Q: An exposed phenylalanine sits on a strand of Gar1, an H/ACA RNA-protein complex protein from a Methanomicrobia archaeon. What does an antibody Fv need to bind the surface around it?

The target sequence is MATKGKRLGTVLHVLNDQVIVRSGKLNIKRVLNATVVTAEKQQIGTVYDVFGPVGHPYVSIKVFASVKREELPQMTVFLR

The starting Fv is VH: QVHLQQSGAELMKPGASVKISCKATGYLFNTFDLEWVKQRPGHGLEWLGEIIMVFQTMHYNEKFKGKATFTTDTSSNTAYMQLSSLTSEDSAVYYCSRLSMLREVYYWGQGTSVTVSS VL: DIVMTQATPSIPVTPGESVSISCRSNKSSSDDEGDQERYWFLQRPGQSPRLLIFRDSNRASGVPDRFSGSGSGTAFTLRISRVEAADVGIYFCLQYYDDPSTFGAGTKLELK

Structure prediction before any mutation:
């Protein structure tokens, strides 16, 4: 059963081939190997790591080479 | 291959301040933060807080706000912790550590002993 | 703050025995299904802590399968089958689902 993607958070920063998203509290198991999408359901990459405060963690996403990662800051992204 | 190298032991007088360091080396990319942990015999381990290196922001355990101050030098991948107004309760081994790889790997420095004499 | 209680400060064991080390929290992770963000560490004499178990029941890389973890509600248990001399040290639990993260006081495992 496919459901609407859960909001992951807002892209804050581009760092090399990754973007960093500020997230709310998350279940780490649900982000393992997760694909991240825009509101328009464009796939942008996969979750790479989770760090920072447990209540408001940061999520790094390894961005697919075809995606213009410099356009992603301030966009809201979702778990597919 | 990640390695956390801490500065050496410190013998300090009450009322002084001390600054200890933790240098990260190895295949660290992009996302980098460090935690600080205090260990006193009989008191277990206490999480002091973390430095989020990429943003140079600090997140303190409220219990240690004002006692511990974190700073960073991102160009050398080095984190610092300063302890102020030292008392005997600050005598401990202090570790830097990093929970990484989707919270499946936990790196630890070798520890820095701080001894506050009378 | 979440209080992590390891009620037993020391456990003497004979090599080859099985042992369980318990940890209880005064509050579990809210509404999370399955394993919670709870961890076990071993600190051998003179060494830094080493991760054994992450998220209740998952063995860290390089940890023998005689180590296993489980959790239910506020209870969180490490089981060690066939204890060896290398298992001597202090075992700490940690919760990483609430801020600040907190450790138990430790349980020392000693060979007779």
């Amino acid at each position: 059963m496919a459901t609407k993607g859960k909001r992951l958070g807002t892209v804050l920063h581009v760092l090399n081939d990754q973007v960093i998203v500020r997230s709310g509290k998350l279940n780490i198991k649900r982000v393992l190997n997760a694909t991240v999408v825009t509101a328009e359901k464009q796939q942008i990459g996969t979750v790479y790591d989770v760090f920072g405060p447990v209540g408001h963690p940061y999520v790094s996403i390894k961005v697919f080479a075809s995606v213009k990662r410099e356009e992603l800051p301030q966009m809201t992204v979702f778990l597919r | 291959q990640v390695h956390l190298q801490q500065s050496g032991a410190e013998l300090m007088k009450p009322g002084a301040s001390v600054k200890i360091s933790c240098k990260a080396t190895g295949y660290l990319f992009n996302t980098f933060d460090l935690e600080w942990v205090k260990q006193r015999p009989g008191h277990g381990l206490e999480w002091l807080g973390e430095i989020i290196m990429v943003f140079q922001t600090m997140h303190y355990n409220e219990k240690f706000k004002g006692k511990a101050t974190f700073t960073t030098d991102t160009s050398s991948n080095t984190a610092y912790m300063q302890l102020s107004s030292l008392t005997s309760e600050d005598s401990a081994v202090y570790y830097c550590s990093r929970l990484s790889m989707l919270r499946e790997v936990y790196y630890w420095g070798q520890g820095t002993s701080v001894t506050v004499s009378s | 703050d979440i209080v992590m209680t390891q009620a037993t400060p020391s456990i003497p064991v004979t090599p080859g025995e099985s042992v369980s080390i318990s940890c209880r929290s005064n509050k579990s992770s809210s509404d999370d299904e399955g394993d919670q963000e709870r961890y076990w560490f071993l600190q051998r004499p003179g060494q830094s802590p080493r991760l054994l178990i992450f998220r209740d029941s998952n063995r860290a890389s390089g940890v023998p399968d005689r180590f296993s973890g489980s959790g239910s509600g506020t209870a969180f248990t490490l089981r060690i089958s066939r204890v060896e001399a290398a298992d001597v040290g202090i075992y700490f639990c940690l919760q990483y689902y609430d801020d600040p993260s907190t450790f138990g006081a430790g349980t020392k495992l000693e060979l007779k």

A: Every structure and binding outcome here comes from computation, not experiment. HC and LC mark the binder's heavy and light chains, each numbered sequentially. The phenylalanine is target F51, and HC D33, I52 and V54 start out against it.

Q: In the model, does LC D35Y tighten or loosen the complex?

A: It loosens it. The aspartate in CDR-L1 only grazes target K29, while tyrosine rests on target N27 and I28. The added contact doesn't explain the loss. The starting design remains the reference, the best so far.

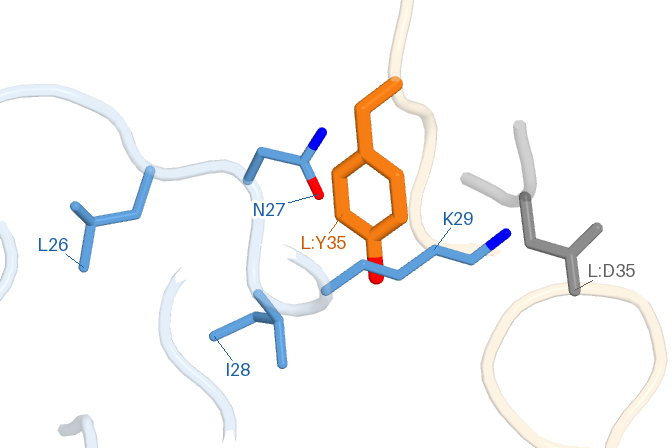
LC D35Y near target N27, I28 and K29, with the old binder laid onto the new pose, the old side chain gray, the new orange and the target blue. Only one of the repeated predictions is pictured each time, with dashes for its possible hydrogen bonds; some don't hold up in repeat predictions, and the text doesn't count them.

Q: Is predicted binding weaker or stronger with HC I52F and LC D99E?

A: Much weaker, with no reliable pose. HC I52 fits against target F51, P53 and Y58, and LC D99 brushes target V54. A phenyl ring may crowd the isoleucine's space, but neither change is isolated.

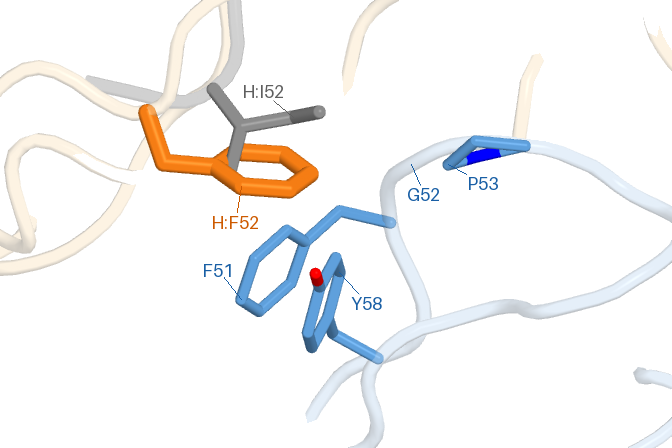
HC I52F beside target F51, P53 and Y58.

Q: Which word fits predicted binding with LC E37D and Y97T, stronger or weaker?

A: Weaker, by a lot. In the reference, LC E37 lies against target I28, and the LC Y97 backbone hydrogen-bonds to target K25. The variant cannot be placed with confidence, so what the shorter side chains do is unclear.

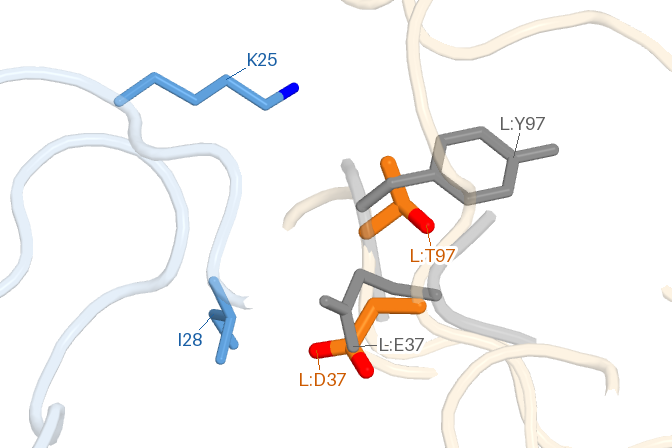
LC Y97T and E37D with target K25 and I28.

Q: Is HC I52V predicted to bind better than the reference, worse or the same?

A: Worse. Valine keeps target F51 and Y58 but no longer reaches P53. That lost nonpolar contact may outweigh the packing that HC M101 and L102 gain elsewhere.

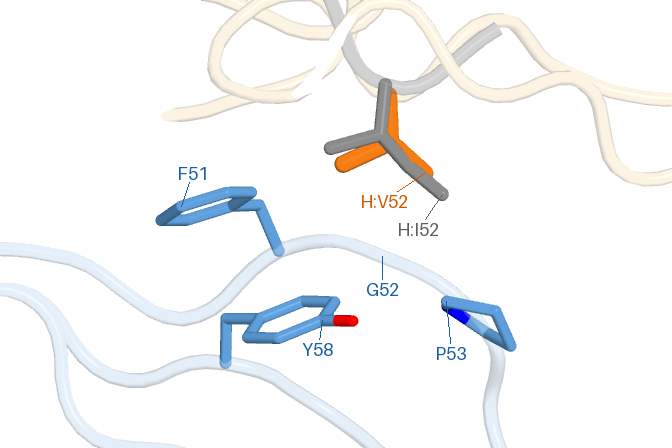
HC I52V beside target F51, P53 and Y58.

Q: Do HC V54I and LC D32Y make a weaker binder in the model?

A: Yes, far weaker. HC V54 sits on target I20 and F51, and LC D32 skims target N27. Both replacements add bulk, but without a trustworthy pose, crowding is only a guess.

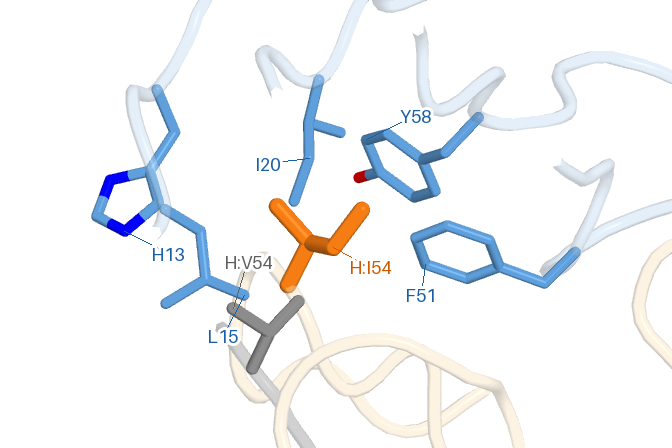
HC V54I near target I20 and F51, with the variant laid onto the earlier design's pose.

Q: Do HC T57E, M101R and L102A, with LC D35Y, tighten or loosen the modelled complex?

A: They tighten it, and this variant becomes the reference. HC T57 has no steady contact, whereas the longer glutamate touches target Y58 and hydrogen-bonds to it. In CDR-H3, HC M101 offers a backbone hydrogen bond to target D49, while arginine lies against target V50. HC A102 gives up leucine's packing on target L32 and Y48 but keeps its backbone bond to D49. LC Y35 settles against target K29.

Elsewhere, HC S100 gains a hydrogen bond to target D49, and HC I52 loses target P53. Better polar pairing may explain the gain, but no single change can take credit, and LC D35Y alone fares worse in the starting design.

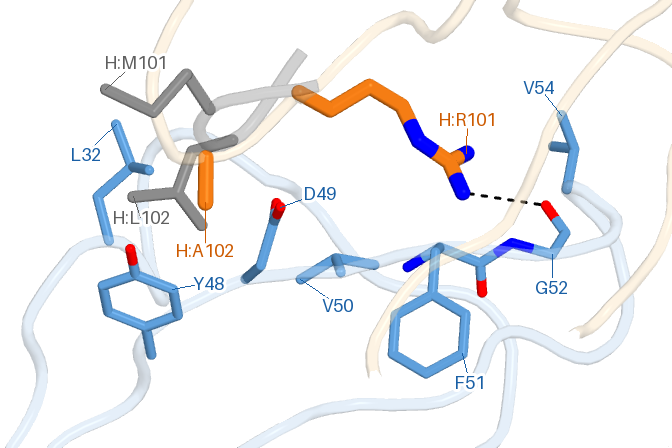
HC L102A and M101R with target L32, Y48, D49 and V50.

Q: Weaker or stronger in the prediction: the binder with HC T31S and LC D99Y?

A: Weaker. Serine lacks the methyl of HC T31 and hardly reaches target L15. LC D99 hydrogen-bonds to the backbone of target V54 and G55, whereas tyrosine keeps only the packing on P53. Either loss could matter.

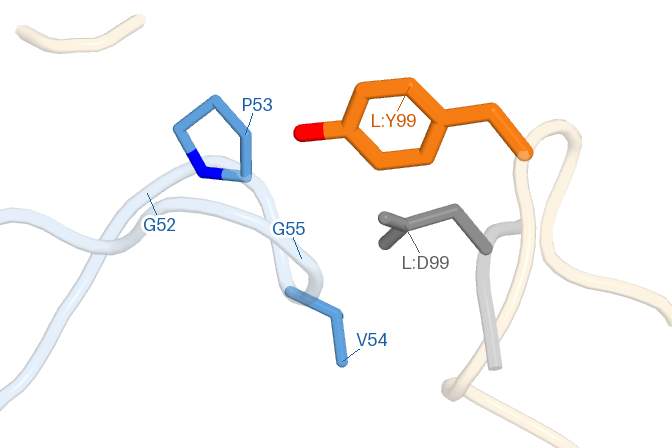
LC D99Y beside target P53, V54 and G55.

Q: Pick the word for expected binding with HC I52E and LC D31Q: stronger or weaker?

A: Much weaker, and no dependable pose emerges. LC D31 only brushes target N27, but HC I52 lies against target F51 and Y58. Burying a charge beside those rings is a plausible cost, though the pairing leaves that unproven.

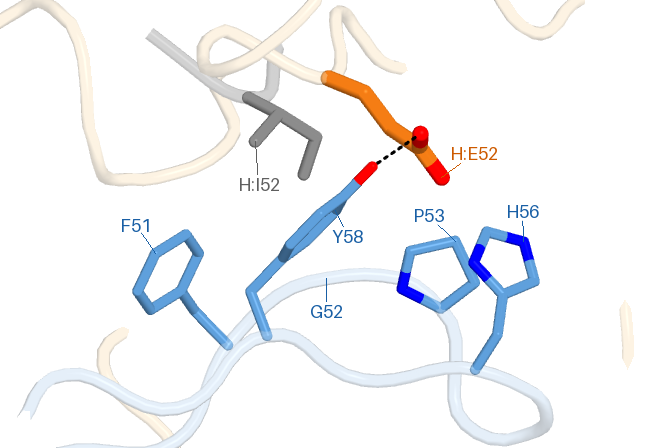
HC I52E with target F51, P53 and Y58.

Q: Does HC T31D come out better, worse or the same for predicted binding?

A: About the same, so the reference stays. Aspartate gives up threonine's packing and just grazes target L15 and N16. Several contacts with target D49 go, while HC V54 gains target L15 and HC R101 gains target Y48, perhaps in compensation.

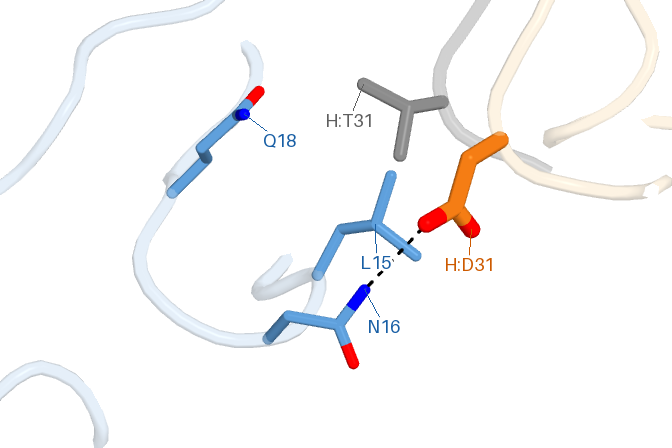
HC T31D near target L15, N16 and Q18.

Q: Does HC D33S weaken predicted binding?

A: No, it strengthens it, and the change is carried forward. Both side chains sit in CDR-H1 against target F51, and HC R103 gains contact with target D49. A small neutral residue probably costs less to bury beside a phenyl ring than a carboxylate, which must shed tightly held water.

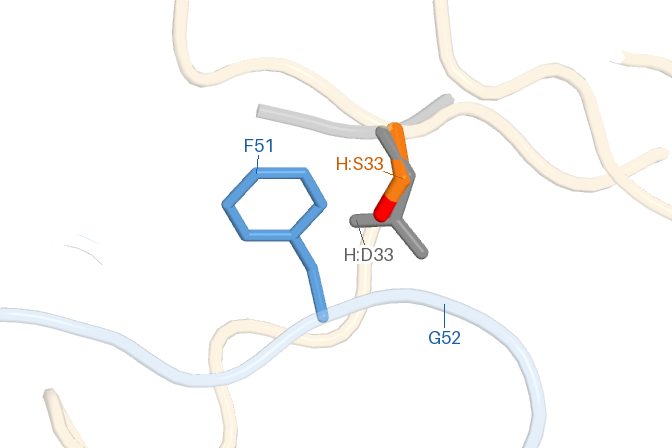
HC D33S beside target F51 and G52.

Q: Is the computed complex tighter or looser with HC V54N, E57N and H59N, plus LC Y35D?

A: Far looser. HC N54 loses valine's packing on target H13. HC N57 keeps the hydrogen bond to target Y58 but not the packing, while HC N59 still meets target P53. LC Y35 covers target N27, I28 and K29 in the reference, and aspartate scarcely reaches K29. Thinner packing at several places likely adds up.

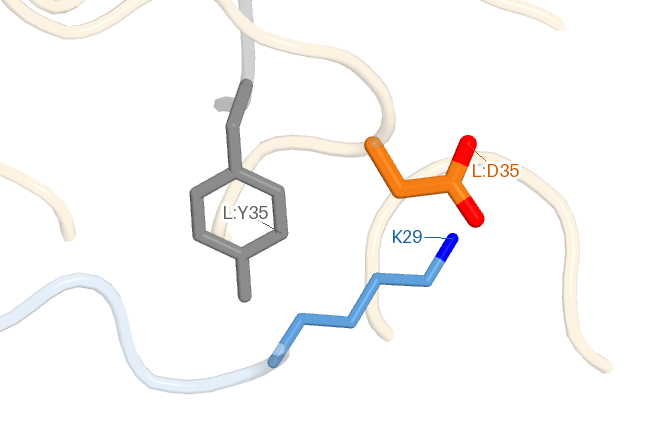
LC Y35D near target K29, with the old binder laid onto the new pose.

Q: Weaker or stronger, as modelled: the binder with HC Y27I and L28I?

A: Neither, and the reference stands. HC position 27 makes no lasting contact either way, and HC position 28 only skims the target around N16. They seem too peripheral for these swaps to matter.

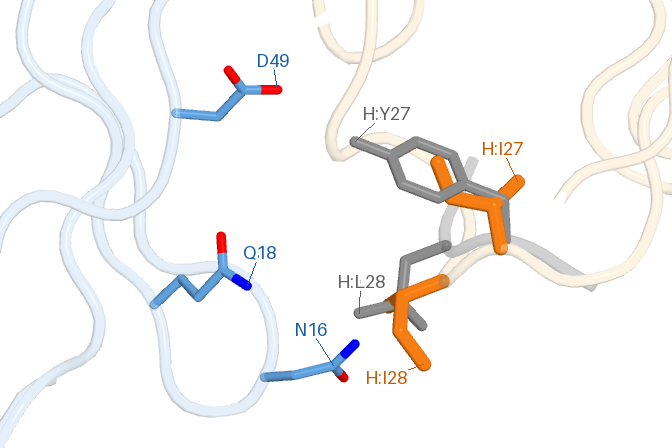
HC L28I and Y27I with target N16, Q18 and D49.

Q: Which describes predicted binding with HC N30F and V54L, stronger or weaker?

A: Neither; it is about equal, and the changes aren't kept. HC F30 touches target L15 less than asparagine does, while HC L54 preserves valine's contact with target H13. The extra hydrophobic bulk finds no new partner.

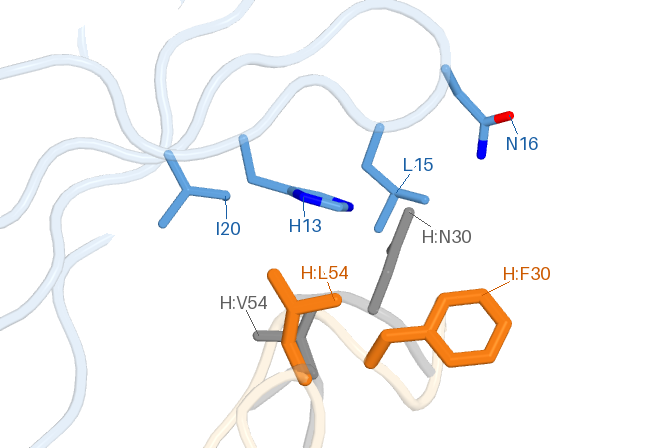
HC V54L and N30F near target H13, L15 and I20.

Q: Is LC D99L better, worse or the same as the reference in the model?

A: Worse. Leucine still meets target P53, but its side chain cannot accept hydrogen bonds from the backbone of target V54 and G55. That loop appears to suit a short polar partner.

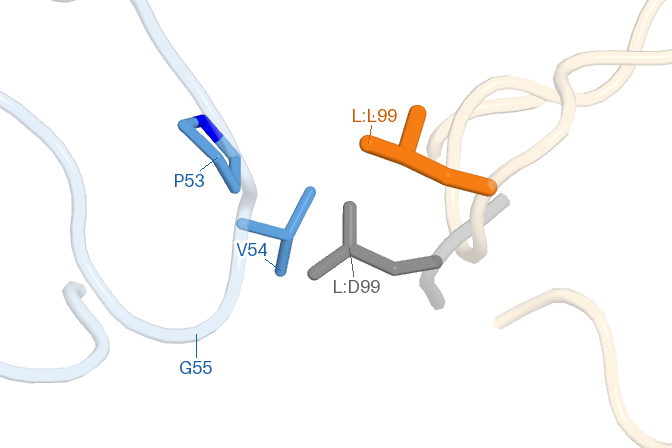
LC D99L beside target P53, V54 and G55.

Q: Are HC F55I, R98N, R101P and A102K expected to make a weaker binder?

A: Yes, much weaker. HC I55 keeps target H13 and Y58 but lacks the ring's reach to L12 and I20. HC N98 loses the salt bridge to target D49. HC P101, with no backbone NH, loses arginine's backbone bond to that same aspartate, along with packing on target I28 and V50. HC K102 picks up target L32 and Y48, apparently too little to compensate. The blame can't be divided among them.

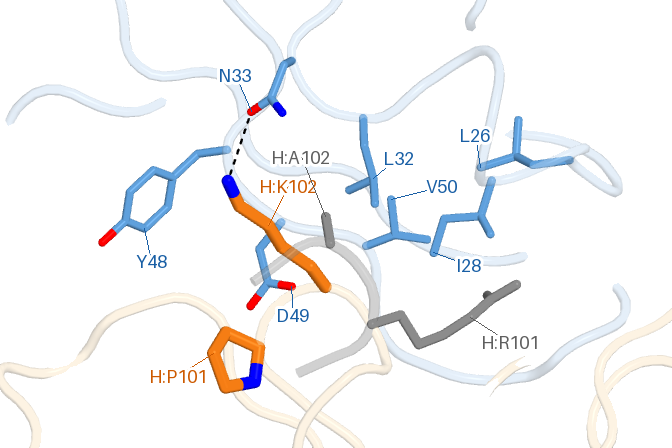
HC A102K and R101P with target L32, Y48, D49 and V50.

Q: In the model, do HC F32Y and I52V tighten or loosen the complex?

A: They tighten it, and both enter the reference. HC F32 has no steady contact, but tyrosine, with its added hydroxyl, hydrogen-bonds to target Q18 and S60 and lies against D49, F51 and S60. HC S33 gains a bond to the target G52 backbone. HC V52 holds target F51 and Y58, as isoleucine does. Since HC I52V alone hurts the starting design, tyrosine is the likelier contributor, but the background differs and nothing isolates it.

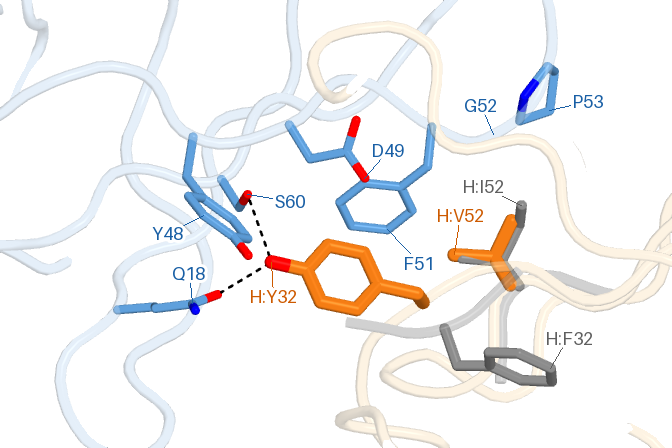
HC F32Y and I52V with target Q18, D49, F51 and S60.

Q: Is the binder with HC S33F predicted to be weaker or stronger?

A: Far weaker. Phenylalanine touches more, spanning target F51, G52, P53, H56 and Y58, but the pose shifts. Serine's bond to target G52 disappears, as do those from HC Y32 to target Q18 and S60. The ring seems too large for this spot.

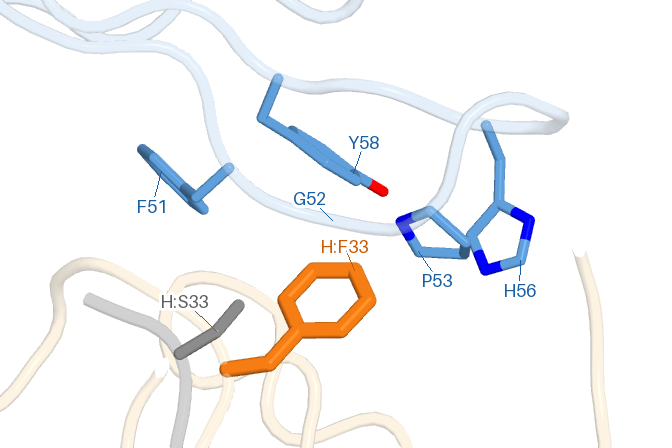
HC S33F among target F51, G52, P53, H56 and Y58.

Q: Pick the word for computed binding with LC D99Y alone: stronger or weaker?

A: Weaker, by a wide margin. In this reference LC D99 has no steady contact, while tyrosine reaches target P53 and H56. However, LC E33 loses its hydrogen bond to target N27, and LC Y97 its bond to target K25. The ring may unsettle the light chain, though its own contacts don't explain the drop.

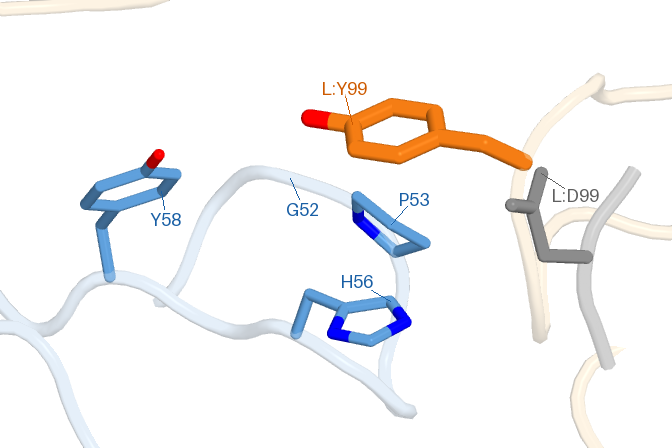
LC D99Y near target P53, H56 and Y58.

Q: Which design comes out best overall?

A: The one carrying HC F32Y, D33S, I52V, T57E, M101R and L102A, with LC D35Y. It is predicted to bind far better than the start, and its interface is modelled with confidence.

Its sequence is VH: QVHLQQSGAELMKPGASVKISCKATGYLFNTYSLEWVKQRPGHGLEWLGEIVMVFQEMHYNEKFKGKATFTTDTSSNTAYMQLSSLTSEDSAVYYCSRLSRAREVYYWGQGTSVTVSS VL: DIVMTQATPSIPVTPGESVSISCRSNKSSSDDEGYQERYWFLQRPGQSPRLLIFRDSNRASGVPDRFSGSGSGTAFTLRISRVEAADVGIYFCLQYYDDPSTFGAGTKLELK

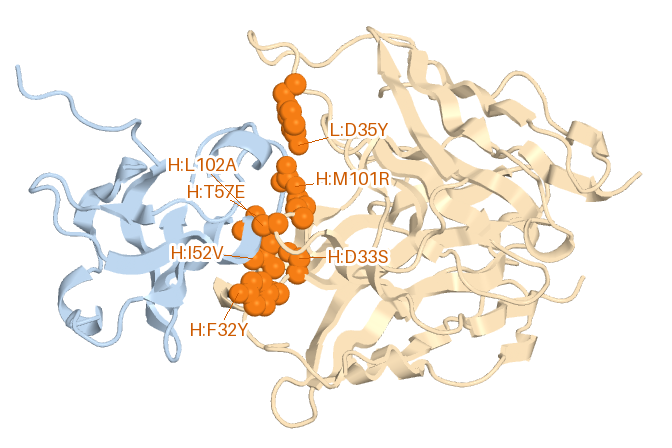
The whole final complex, with the target pale blue, the binder pale orange and side chains that differ from the start as orange spheres.

Q: So what does this target want from a binder?

A: Around target F51, the predictions favor a small neutral residue at HC 33, the only gain traced to a single change, and a compact aliphatic one at HC 52. They also favor tyrosine at HC 32, bonding to target Q18 and S60. Along target H13, I20 and Y58, the preferred set is a nonpolar HC 54, an aromatic HC 55 and glutamate at HC 57.

Target D49 is best met by arginine at HC 98, serine at HC 100 and the backbone of HC 101 and 102, while tyrosine at LC 35 covers target N27 to K29. Most of these preferences rest on grouped changes.

The predictions argue against bulk or negative charge at HC 33, and probably at HC 52, against leucine or tyrosine at LC 99 and, less certainly, against proline at HC 101. They favor side chains that fit and preserve neighboring hydrogen bonds over ones that simply touch more of the target.